The target was the RutC family protein YjgH from Cyanophyceae.

Target sequence: MQPQWIKTDHHKATYEAFDYVPGVTASGNFAFISGQVGVEEDGGVSDNSETQIVRAFANLGEILKAVPANPRDVVDITTYHVGLREHLPLVSAEKKKFFGDWNPAWTAIGITDLAIEGLILEIRAVVLLPSMG

Starting nanobody, numbered sequentially along the chain: EVQLVESGGGLVQAGGSLRLSCAASGFTIDDEVMTWYRQAPGKEREWVAAINPNGVARYADSVKGRFTISRDNSKNTVYLQMNSLKPEDTAVYYCNVYPKNSGGLNGDYWGQGTQVTVSS

Structure prediction before any mutation:
């Protein structure tokens, strides 16, 4: 079954301001994607925030490609941020480019550290596999 | 300009076959996941099949064993071979891509679709 947005007027202005949705309903088989971070192919981490954020989404895209799946099949993401309020505008912009007109359920959480020094973003995703269609 | 153009649809009797094509322009399909969806009247658009750059494909259970997705990177084109067609396969078929460097506000692009009608 195709994923559907949960619709409500409750806190509508907040969901619009941060460009996300109250939630997503879905049924079927799911892939649970290990957290994706903005590491380069050689294992390096850029000290430029925008470069690192773009890389994190690109790395998520590579995993989706292997499934194969599209960003539209992603039903839920959790983003872990070092410096959340500082970086959120850039992360939101890159998220919008990645998902287009689709919005998975989204939780953004500020944290103190990620596993490799210099990382500022980790993306955890759950993907619907519509093999039951 | 990113563009997808589907073709190959038409009217066919149940049990018949059709081959759909999706010609891409404005980007190369070489490193992209290419996807077919379909939408019957009054129904939501549903996922049908996807293929990655290495040729790994997934199919909806309703078409598994009857449909085959393939790609020809030299022609920048994706195909959907549809065999053993059923009236339930009647729909507009759409090609979809999320190109890596779209440059636009949208994450994905859709073709205009091609009509497939399967008569009983």
């Amino acid at each position: 079954m195709q994923p559907q947005w949960i619709k409500t007027d409750h806190h509508k202005a907040t969901y619009e301001a941060f460009d996300y949705v109250p939630g997503v309903t879905a049924s079927g088989n799911f892939a649970f994607i290990s957290g994706q971070v903005g590491v380069e192919e050689d294992g390096g981490v850029s000290d430029n925030s925008e470069t690192q954020i773009v890389r994190a989404f690109a790395n998520l895209g590579e995993i989706l490609k292997a499934v194969p799946a599209n960003p539209r099949d992603v039903v839920d993401i959790t983003t872990y941020h070092v410096g959340l309020r500082e970086h959120l505008p850039l992360v939101s912009a890159e998220k919008k480019k990645f998902f287009g007109d689709w919005n998975p359920a989204w939780t953004a959480i500020g944290i103190t550290d990620l596993a490799i020094e210099g990382l500022i973003l980790e993306i955890r995703a759950v993907v619907l596999l519509p093999s039951m269609g | 300009e990113v563009q997808l153009v589907e073709s190959g649809g038409g009217l066919v009797q149940a049990g018949g076959s059709l081959r759909l094509s999706c010609a891409a322009s404005g980007f190369t399909i070489d490193d992209e996941v290419m996807t077919w969806y379909r939408q019957a009247p009054g129904k939501e658009r549903e996922w049908v099949a996807a293929i990655n750059p290495n040729g790994v494909a997934r199919y909806a259970d309703s078409v598994k064993g009857r449909f085959t997705i393939s790609r020809d990177n030299s022609k920048n084109t994706v195909y959907l071979q549809m065999n053993s067609l059923k009236p339930e396969d009647t729909a507009v078929y759409y090609c979809n891509v999320y190109p890596k460097n779209s440059g636009g506000l949208n994450g994905d692009y859709w073709g205009q679709g091609t009509q497939v009608t399967v008569s009983s």

All structures and effects on binding described here were computed, not measured.

## Variant 1: Tyr98 and Leu105

The binder's CDR3 received alanine in place of Tyr98 and tyrosine in place of Leu105. Predicted binding was greatly reduced, and the starting design remained the parent sequence. Tyr98 had rested against target Asn70, Pro71 and Arg72 and hydrogen-bonded to the Arg72 backbone, whereas Leu105 had only grazed target Lys96 and Gly100. The variant could not be placed confidently on the target. Losing the aromatic ring at 98 was a plausible cause, though that change was not isolated.

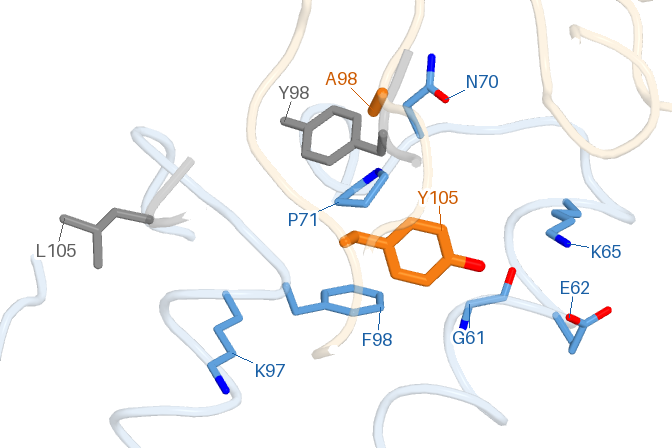
Alanine in place of Tyr98 and tyrosine in place of Leu105, with old side chains gray, new ones orange and target residues, including Asn70, Pro71 and Lys97, blue. Each close-up shows one of several predicted models, with close polar atoms joined by dashes; the text counts only contacts that most of the models share.

## Variant 2: Tyr98 and Gly107

With arginine in place of Tyr98 and aspartate in place of Gly107, the binder ranked far worse than the parent sequence. No reliable arrangement emerged. Arginine may have been repelled by target Arg72, where tyrosine had fitted, while aspartate added charge at a position that had lightly touched target Lys97 and Gly100.

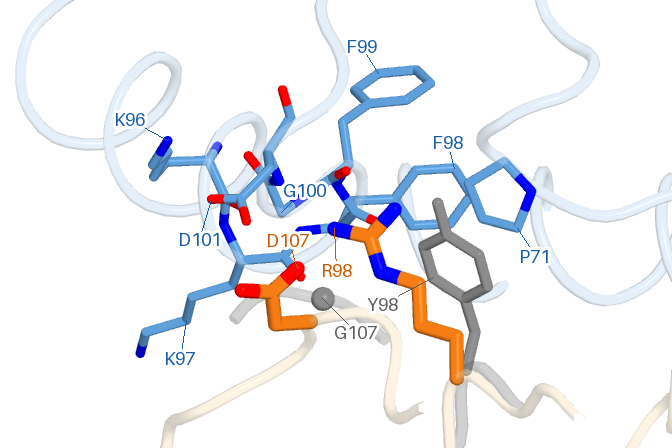
Arginine in place of Tyr98 and aspartate in place of Gly107, overlaid on the parent pose near target Pro71, Lys97 and Gly100.

## Variant 3: Val56 and Arg58

Leucine in place of both Val56 and Arg58 in CDR2 made the nanobody much less likely to bind, by the model. Arg58 had lain against target Pro68 and Leu129, and Val56 had just reached Pro68. Although leucine suits nonpolar neighbours, the binding geometry became uncertain, perhaps because it lacked arginine's reach.

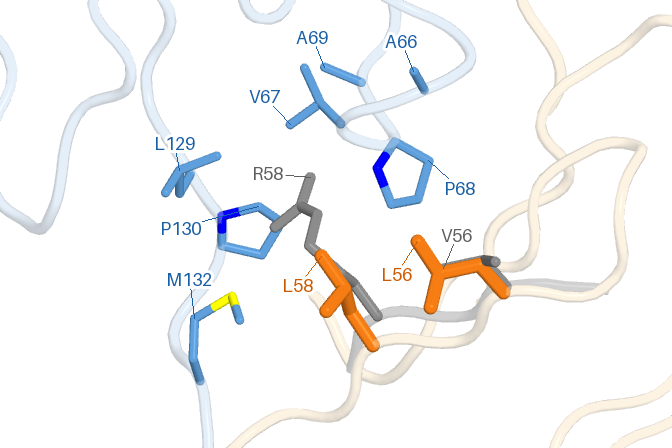
Leucine in place of both Val56 and Arg58, with target Pro68, Leu129 and Pro130.

## Variant 4: Tyr98 and Gly107

This binder carried glycine in place of Tyr98 and lysine in place of Gly107, and it ranked worse. Glycine removed the side chain that had covered target Asn70 through Arg72, and lysine may have brought a like charge near target Lys97. Without a dependable structure, the contacts could not explain why the drop was smaller than in variant 2.

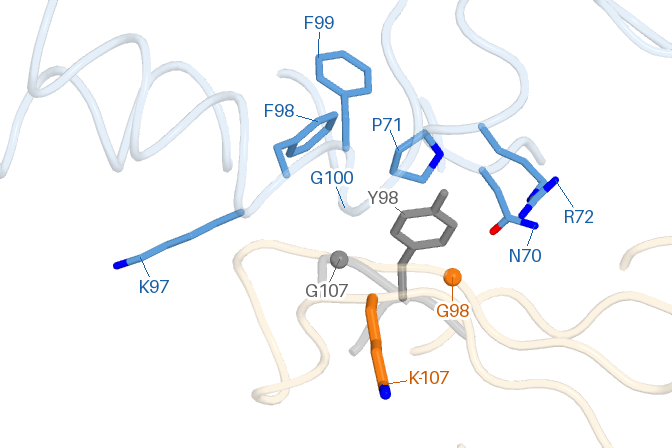
Glycine in place of Tyr98 and lysine in place of Gly107, with target Asn70, Pro71, Arg72 and Lys97.

## Variant 5: Asn52 and Pro53

Tyrosine in place of Asn52 and serine in place of Pro53, both in CDR2, sharply reduced predicted binding. Asn52 had hydrogen-bonded to the backbone of target Lys65 and sat against Pro68, while Pro53 had leaned on Lys65. The variant found no clear placement, possibly because a bulky ring could not reproduce the short amide's bond or because serine loosened the loop.

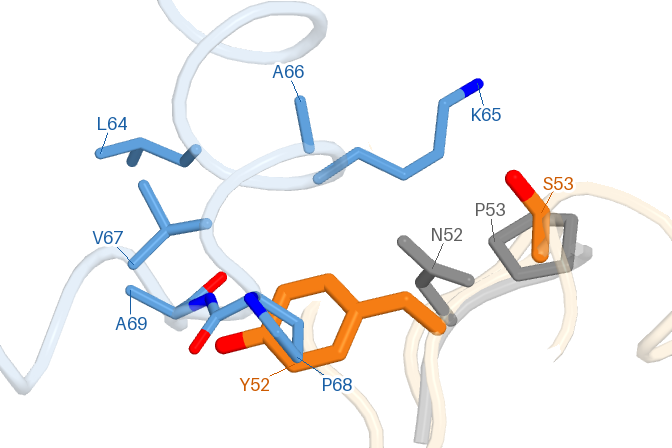
Tyrosine in place of Asn52 and serine in place of Pro53, overlaid on the parent pose near target Lys65 and Pro68.

## Variant 6: Arg58 and Asn106

Valine in place of Arg58 and glutamine in place of Asn106 gave a far poorer predicted binder, with no trustworthy docking. Valine was probably too short to span target Pro68 and Leu129 as arginine had. Asn106 had only skimmed target Lys97, Gly100 and Asp101, but a cost from changing it could not be excluded.

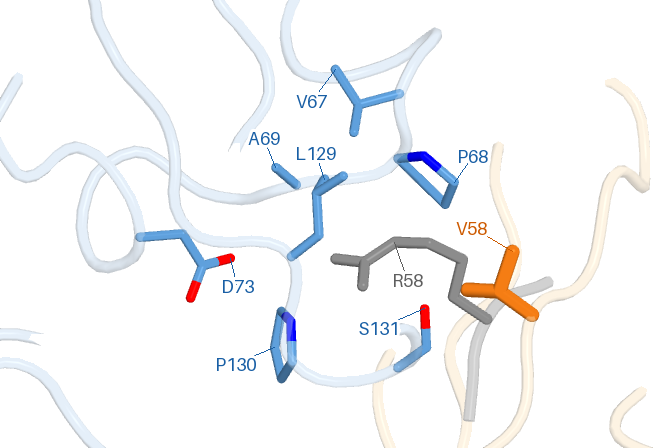
Valine in place of Arg58, with target Pro68, Leu129 and Pro130.

## Variant 7: Asn54 and Val56

CDR2 took aspartate in place of Asn54 and alanine in place of Val56. The variant ranked far worse, and its position on the target was uncertain. The old contacts did not explain this, since Asn54 had no consistent partner and Val56 had only brushed target Pro68.

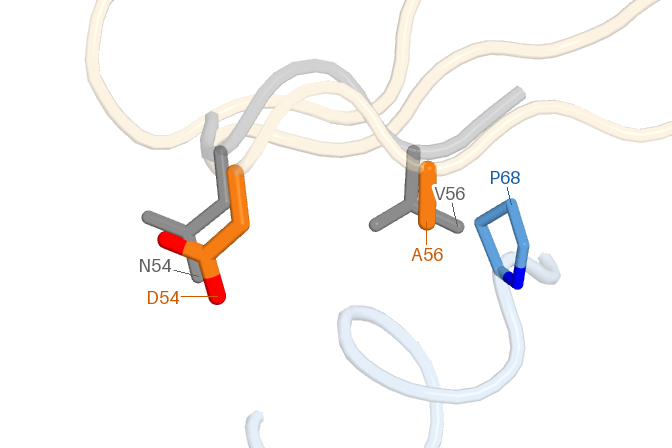
Aspartate in place of Asn54 and alanine in place of Val56, with target Pro68.

## Variant 8: Val33 and Asn96

With isoleucine in place of Val33 in CDR1 and serine in place of Asn96 in CDR3, predicted binding was greatly reduced. Val33 had nestled against target Lys65 and Pro68, and Asn96 had made marginal contact with target Asn70. The space around Val33 may have been too tight for an extra carbon, but the new complex was too uncertain to confirm that.

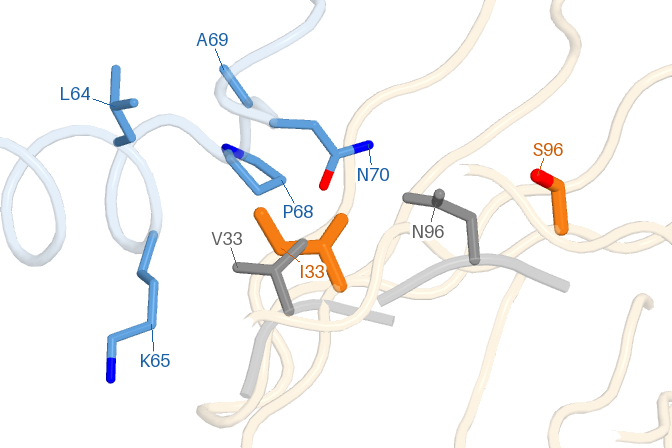
Isoleucine in place of Val33 and serine in place of Asn96, with target Lys65, Pro68 and Asn70.

## Variant 9: Asn96 and Tyr98

Tryptophan in place of Asn96 and isoleucine in place of Tyr98 left the nanobody much less likely to bind, by the model. It had no settled orientation. Isoleucine could not supply tyrosine's flat ring or side-chain hydrogen bonding beside target Pro71 and Arg72, and tryptophan may have crowded target Asn70.

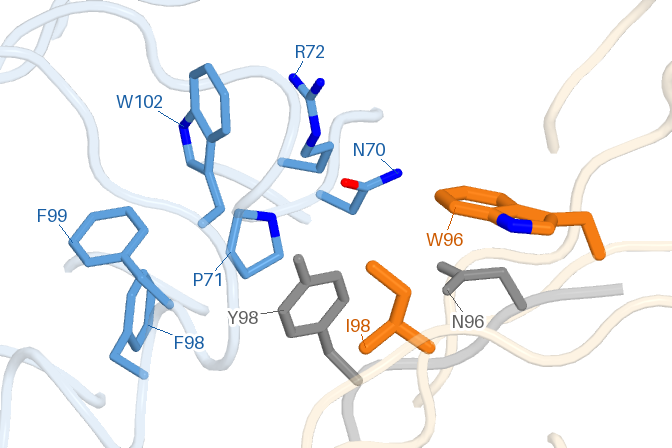
Tryptophan in place of Asn96 and isoleucine in place of Tyr98, with target Asn70, Pro71 and Arg72.

## Variant 10: Val33 and Gly107

The binder with tyrosine in place of both Val33 and Gly107 ranked far worse, and its contacts could not be assigned reliably. Large rings replaced a compact residue against target Lys65 and Pro68 and a glycine near target Lys97 and Gly100. As in variant 8, limited room at position 33 was a possible explanation.

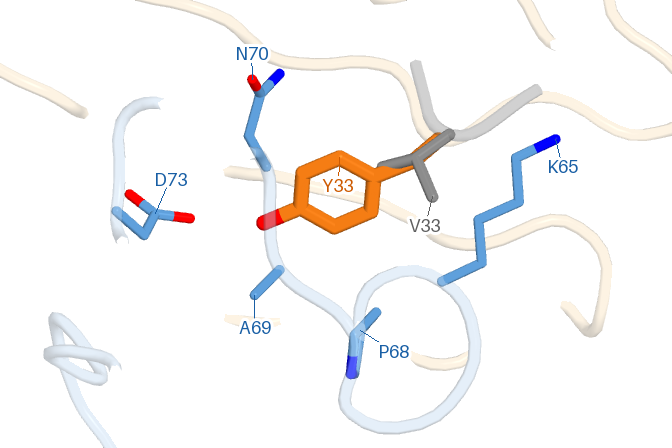
Tyrosine in place of Val33, with target Lys65, Pro68 and Asn70.

## Variant 11: Asn52 and Tyr98

Methionine in place of Asn52 and aspartate in place of Tyr98 produced a much poorer predicted binder, lacking a convincing fit. Both original residues had hydrogen-bonded to the target backbone, at Lys65 and Arg72 respectively. Methionine has no side-chain donor, and any attraction between aspartate and target Arg72 apparently did not compensate.

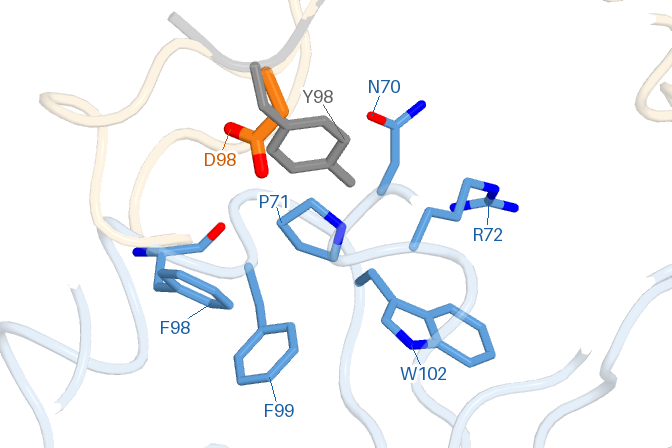
Aspartate in place of Tyr98, overlaid on the parent pose near target Asn70, Pro71 and Arg72.

## Variant 12: Arg58 and Asn96

The binder changes were isoleucine in place of Arg58 and arginine in place of Asn96. Predicted binding was again greatly reduced, and the placement was doubtful. A shorter side chain at 58 may have lost contact with target Pro68 and Leu129, while arginine at 96 added bulk and positive charge near target Asn70.

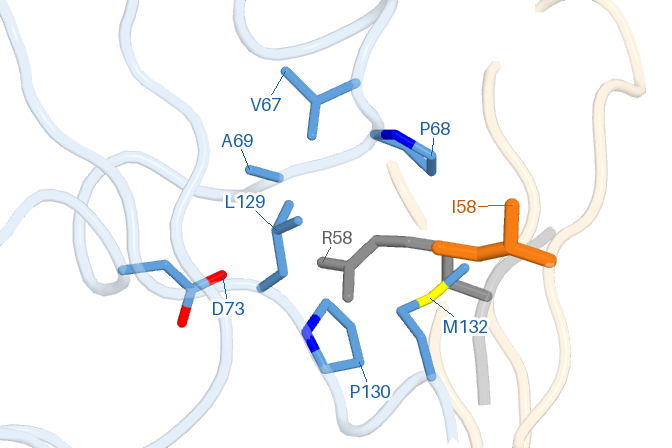
Isoleucine in place of Arg58, with target Pro68, Leu129 and Pro130.

## Variant 13: Pro53 and Gly107

Given tyrosine in place of Pro53 and phenylalanine in place of Gly107, the binder ranked worse than the parent sequence, still the starting design. No well-defined complex resulted. Pro53 had contacted target Lys65, and Gly107 had lain at the edge of target Lys97 and Gly100. Replacing a proline and a glycine may also have reshaped their loops.

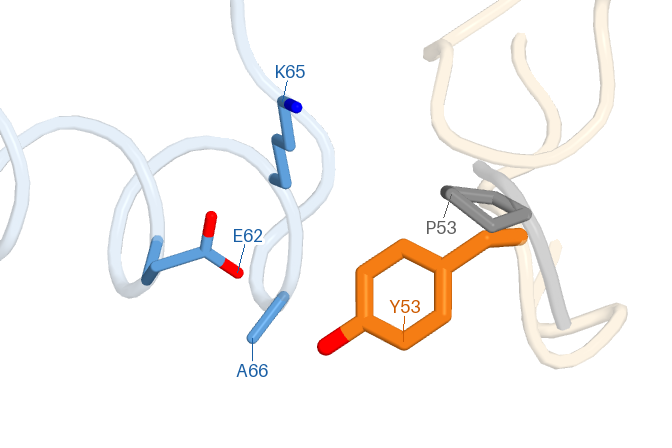
Tyrosine in place of Pro53, with target Glu62, Lys65 and Ala66.

## Variant 14: Pro99 and Leu105

CDR3 received leucine in place of Pro99 and tyrosine in place of Leu105. Predicted binding was greatly improved, and this variant became the parent sequence. Where Leu105 had made glancing contact, Tyr105 lay against target Lys96 and Lys97, whose long aliphatic stems suit an aromatic ring. Binder position 99 had no persistent contact before or after.

The binder also shifted. Its Asn106 gained a backbone-to-backbone hydrogen bond with target Lys97, bonded to the backbone of target Phe98 and settled against that residue. Binder Asp31 lost its salt bridge to target Lys65 but escaped the like charge of Glu62, and binder Thr35 lost its hydrogen bond to target Asn70.

Removing proline may have let CDR3 rearrange, but neither change could be credited alone. Tyr105 had also appeared in variant 1, suggesting that any benefit depended on keeping Tyr98, replacing Pro99, or both.

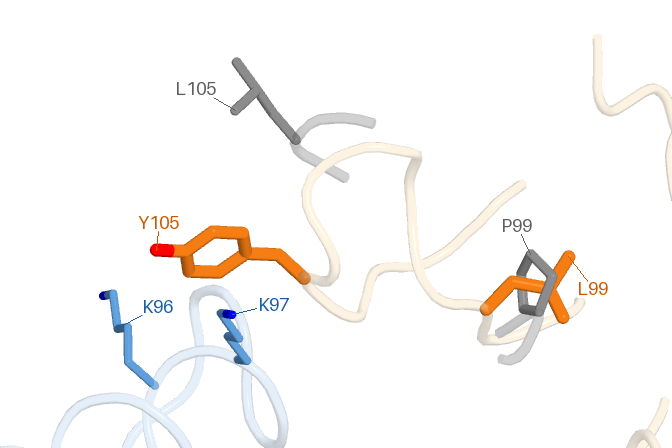
Leucine in place of Pro99 and tyrosine in place of Leu105, with the earlier binder overlaid on the variant's pose near target Lys96 and Lys97.

## Variant 15: Leu99 and Gly103

With isoleucine in place of Leu99 and tyrosine in place of Gly103, the binder ranked better, and both changes entered the parent sequence. The contacts offered no explanation: position 99 still had no regular partner, and Tyr103, like the glycine, only grazed target Lys97. An effect on CDR3 shape was possible.

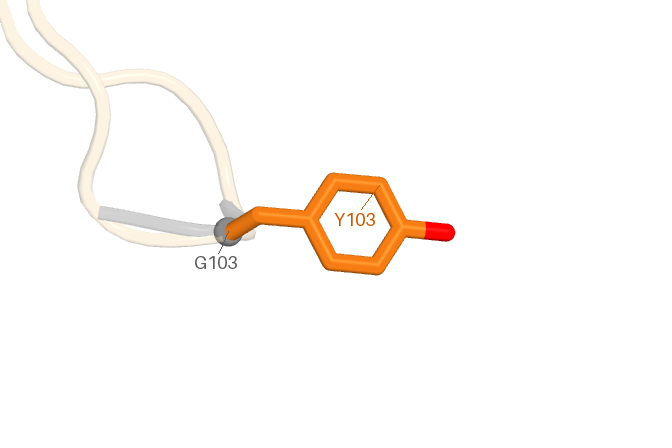
Tyrosine in place of Gly103, with no target residue near enough to be drawn.

## Variant 16: Ala50 and Tyr105

Glycine in place of Ala50 in CDR2 and phenylalanine in place of Tyr105 gave a far poorer predicted binder, so neither was kept. Phe105 still lay along target Lys96 and Lys97, while Gly50 lost alanine's faint contact with target Pro68. These small differences did not account for so large a drop. A more flexible CDR2 or the missing hydroxyl could have contributed.

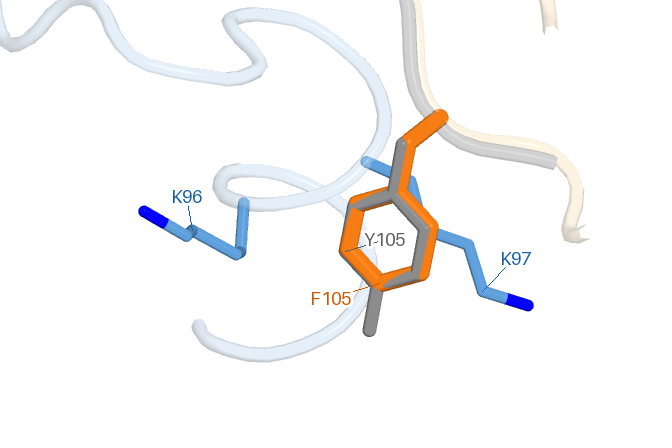
Phenylalanine in place of Tyr105, with target Lys96 and Lys97.

## Variant 17: Thr35 and Arg58

Arginine in place of Thr35 and tyrosine in place of Arg58 made the nanobody much less likely to bind, by the model, and the parent sequence stood. The variant could not be positioned with confidence. Arginine may have been too large where Thr35 had just touched target Asn70, and a rigid ring may not have followed target Pro68 and Leu129 as the flexible Arg58 had.

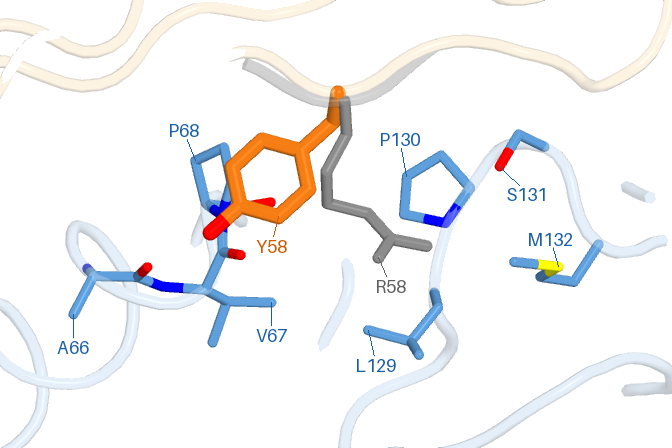
Tyrosine in place of Arg58, overlaid on the parent pose near target Pro68, Leu129 and Pro130.

## The final design and what the predictions favored

Variant 15 was the best design and ranked far better than the start. It carried isoleucine in place of Pro99, tyrosine in place of Gly103 and tyrosine in place of Leu105, and its interface was modelled confidently.

Final sequence: EVQLVESGGGLVQAGGSLRLSCAASGFTIDDEVMTWYRQAPGKEREWVAAINPNGVARYADSVKGRFTISRDNSKNTVYLQMNSLKPEDTAVYYCNVYIKNSYGYNGDYWGQGTQVTVSS

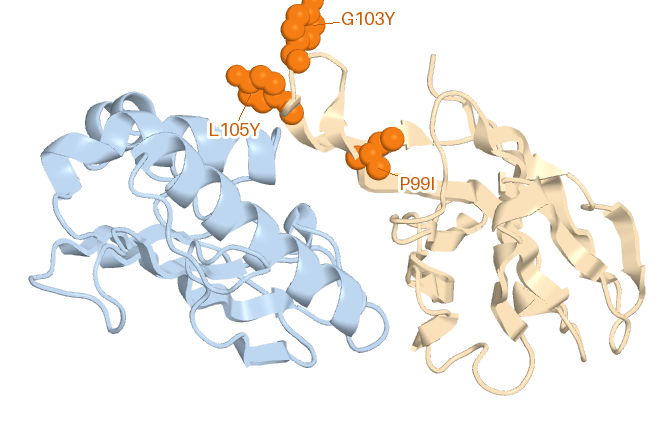
The whole final complex, with the target pale blue, the binder pale orange and side chains that differ from the start as orange spheres.

The predictions favored aromatic and short polar residues in CDR3. Binder Tyr98 covered target Asn70, Pro71 and Arg72, and in the final complex its hydrogen bond went to the backbone of target Phe99. Binder Tyr105 lay on target Lys96 and Lys97, while binder Asn106 bonded to the target backbone at Lys97 and Phe98. Target Arg72 was met by hydrogen bonds from binder Tyr37 and Asn96 and a salt bridge from binder Asp108.

Around target Lys65 and Pro68, the favored binder kept a compact Val33, a short amide at Asn52 and a backbone hydrogen bond from Asp31. Its long, flexible Arg58 spanned target Pro68 and Leu129, and its framework Trp47 covered target Pro130 and Ser131.

The predictions argued against replacing binder Tyr98, Arg58, Asn52, Pro53 or Asn96, and against enlarging Val33 or Gly107, although every change came paired with another, so these preferences remained inferences. The predicted gains came from changing binder positions 99, 103 and 105 while leaving the main contact residues in place.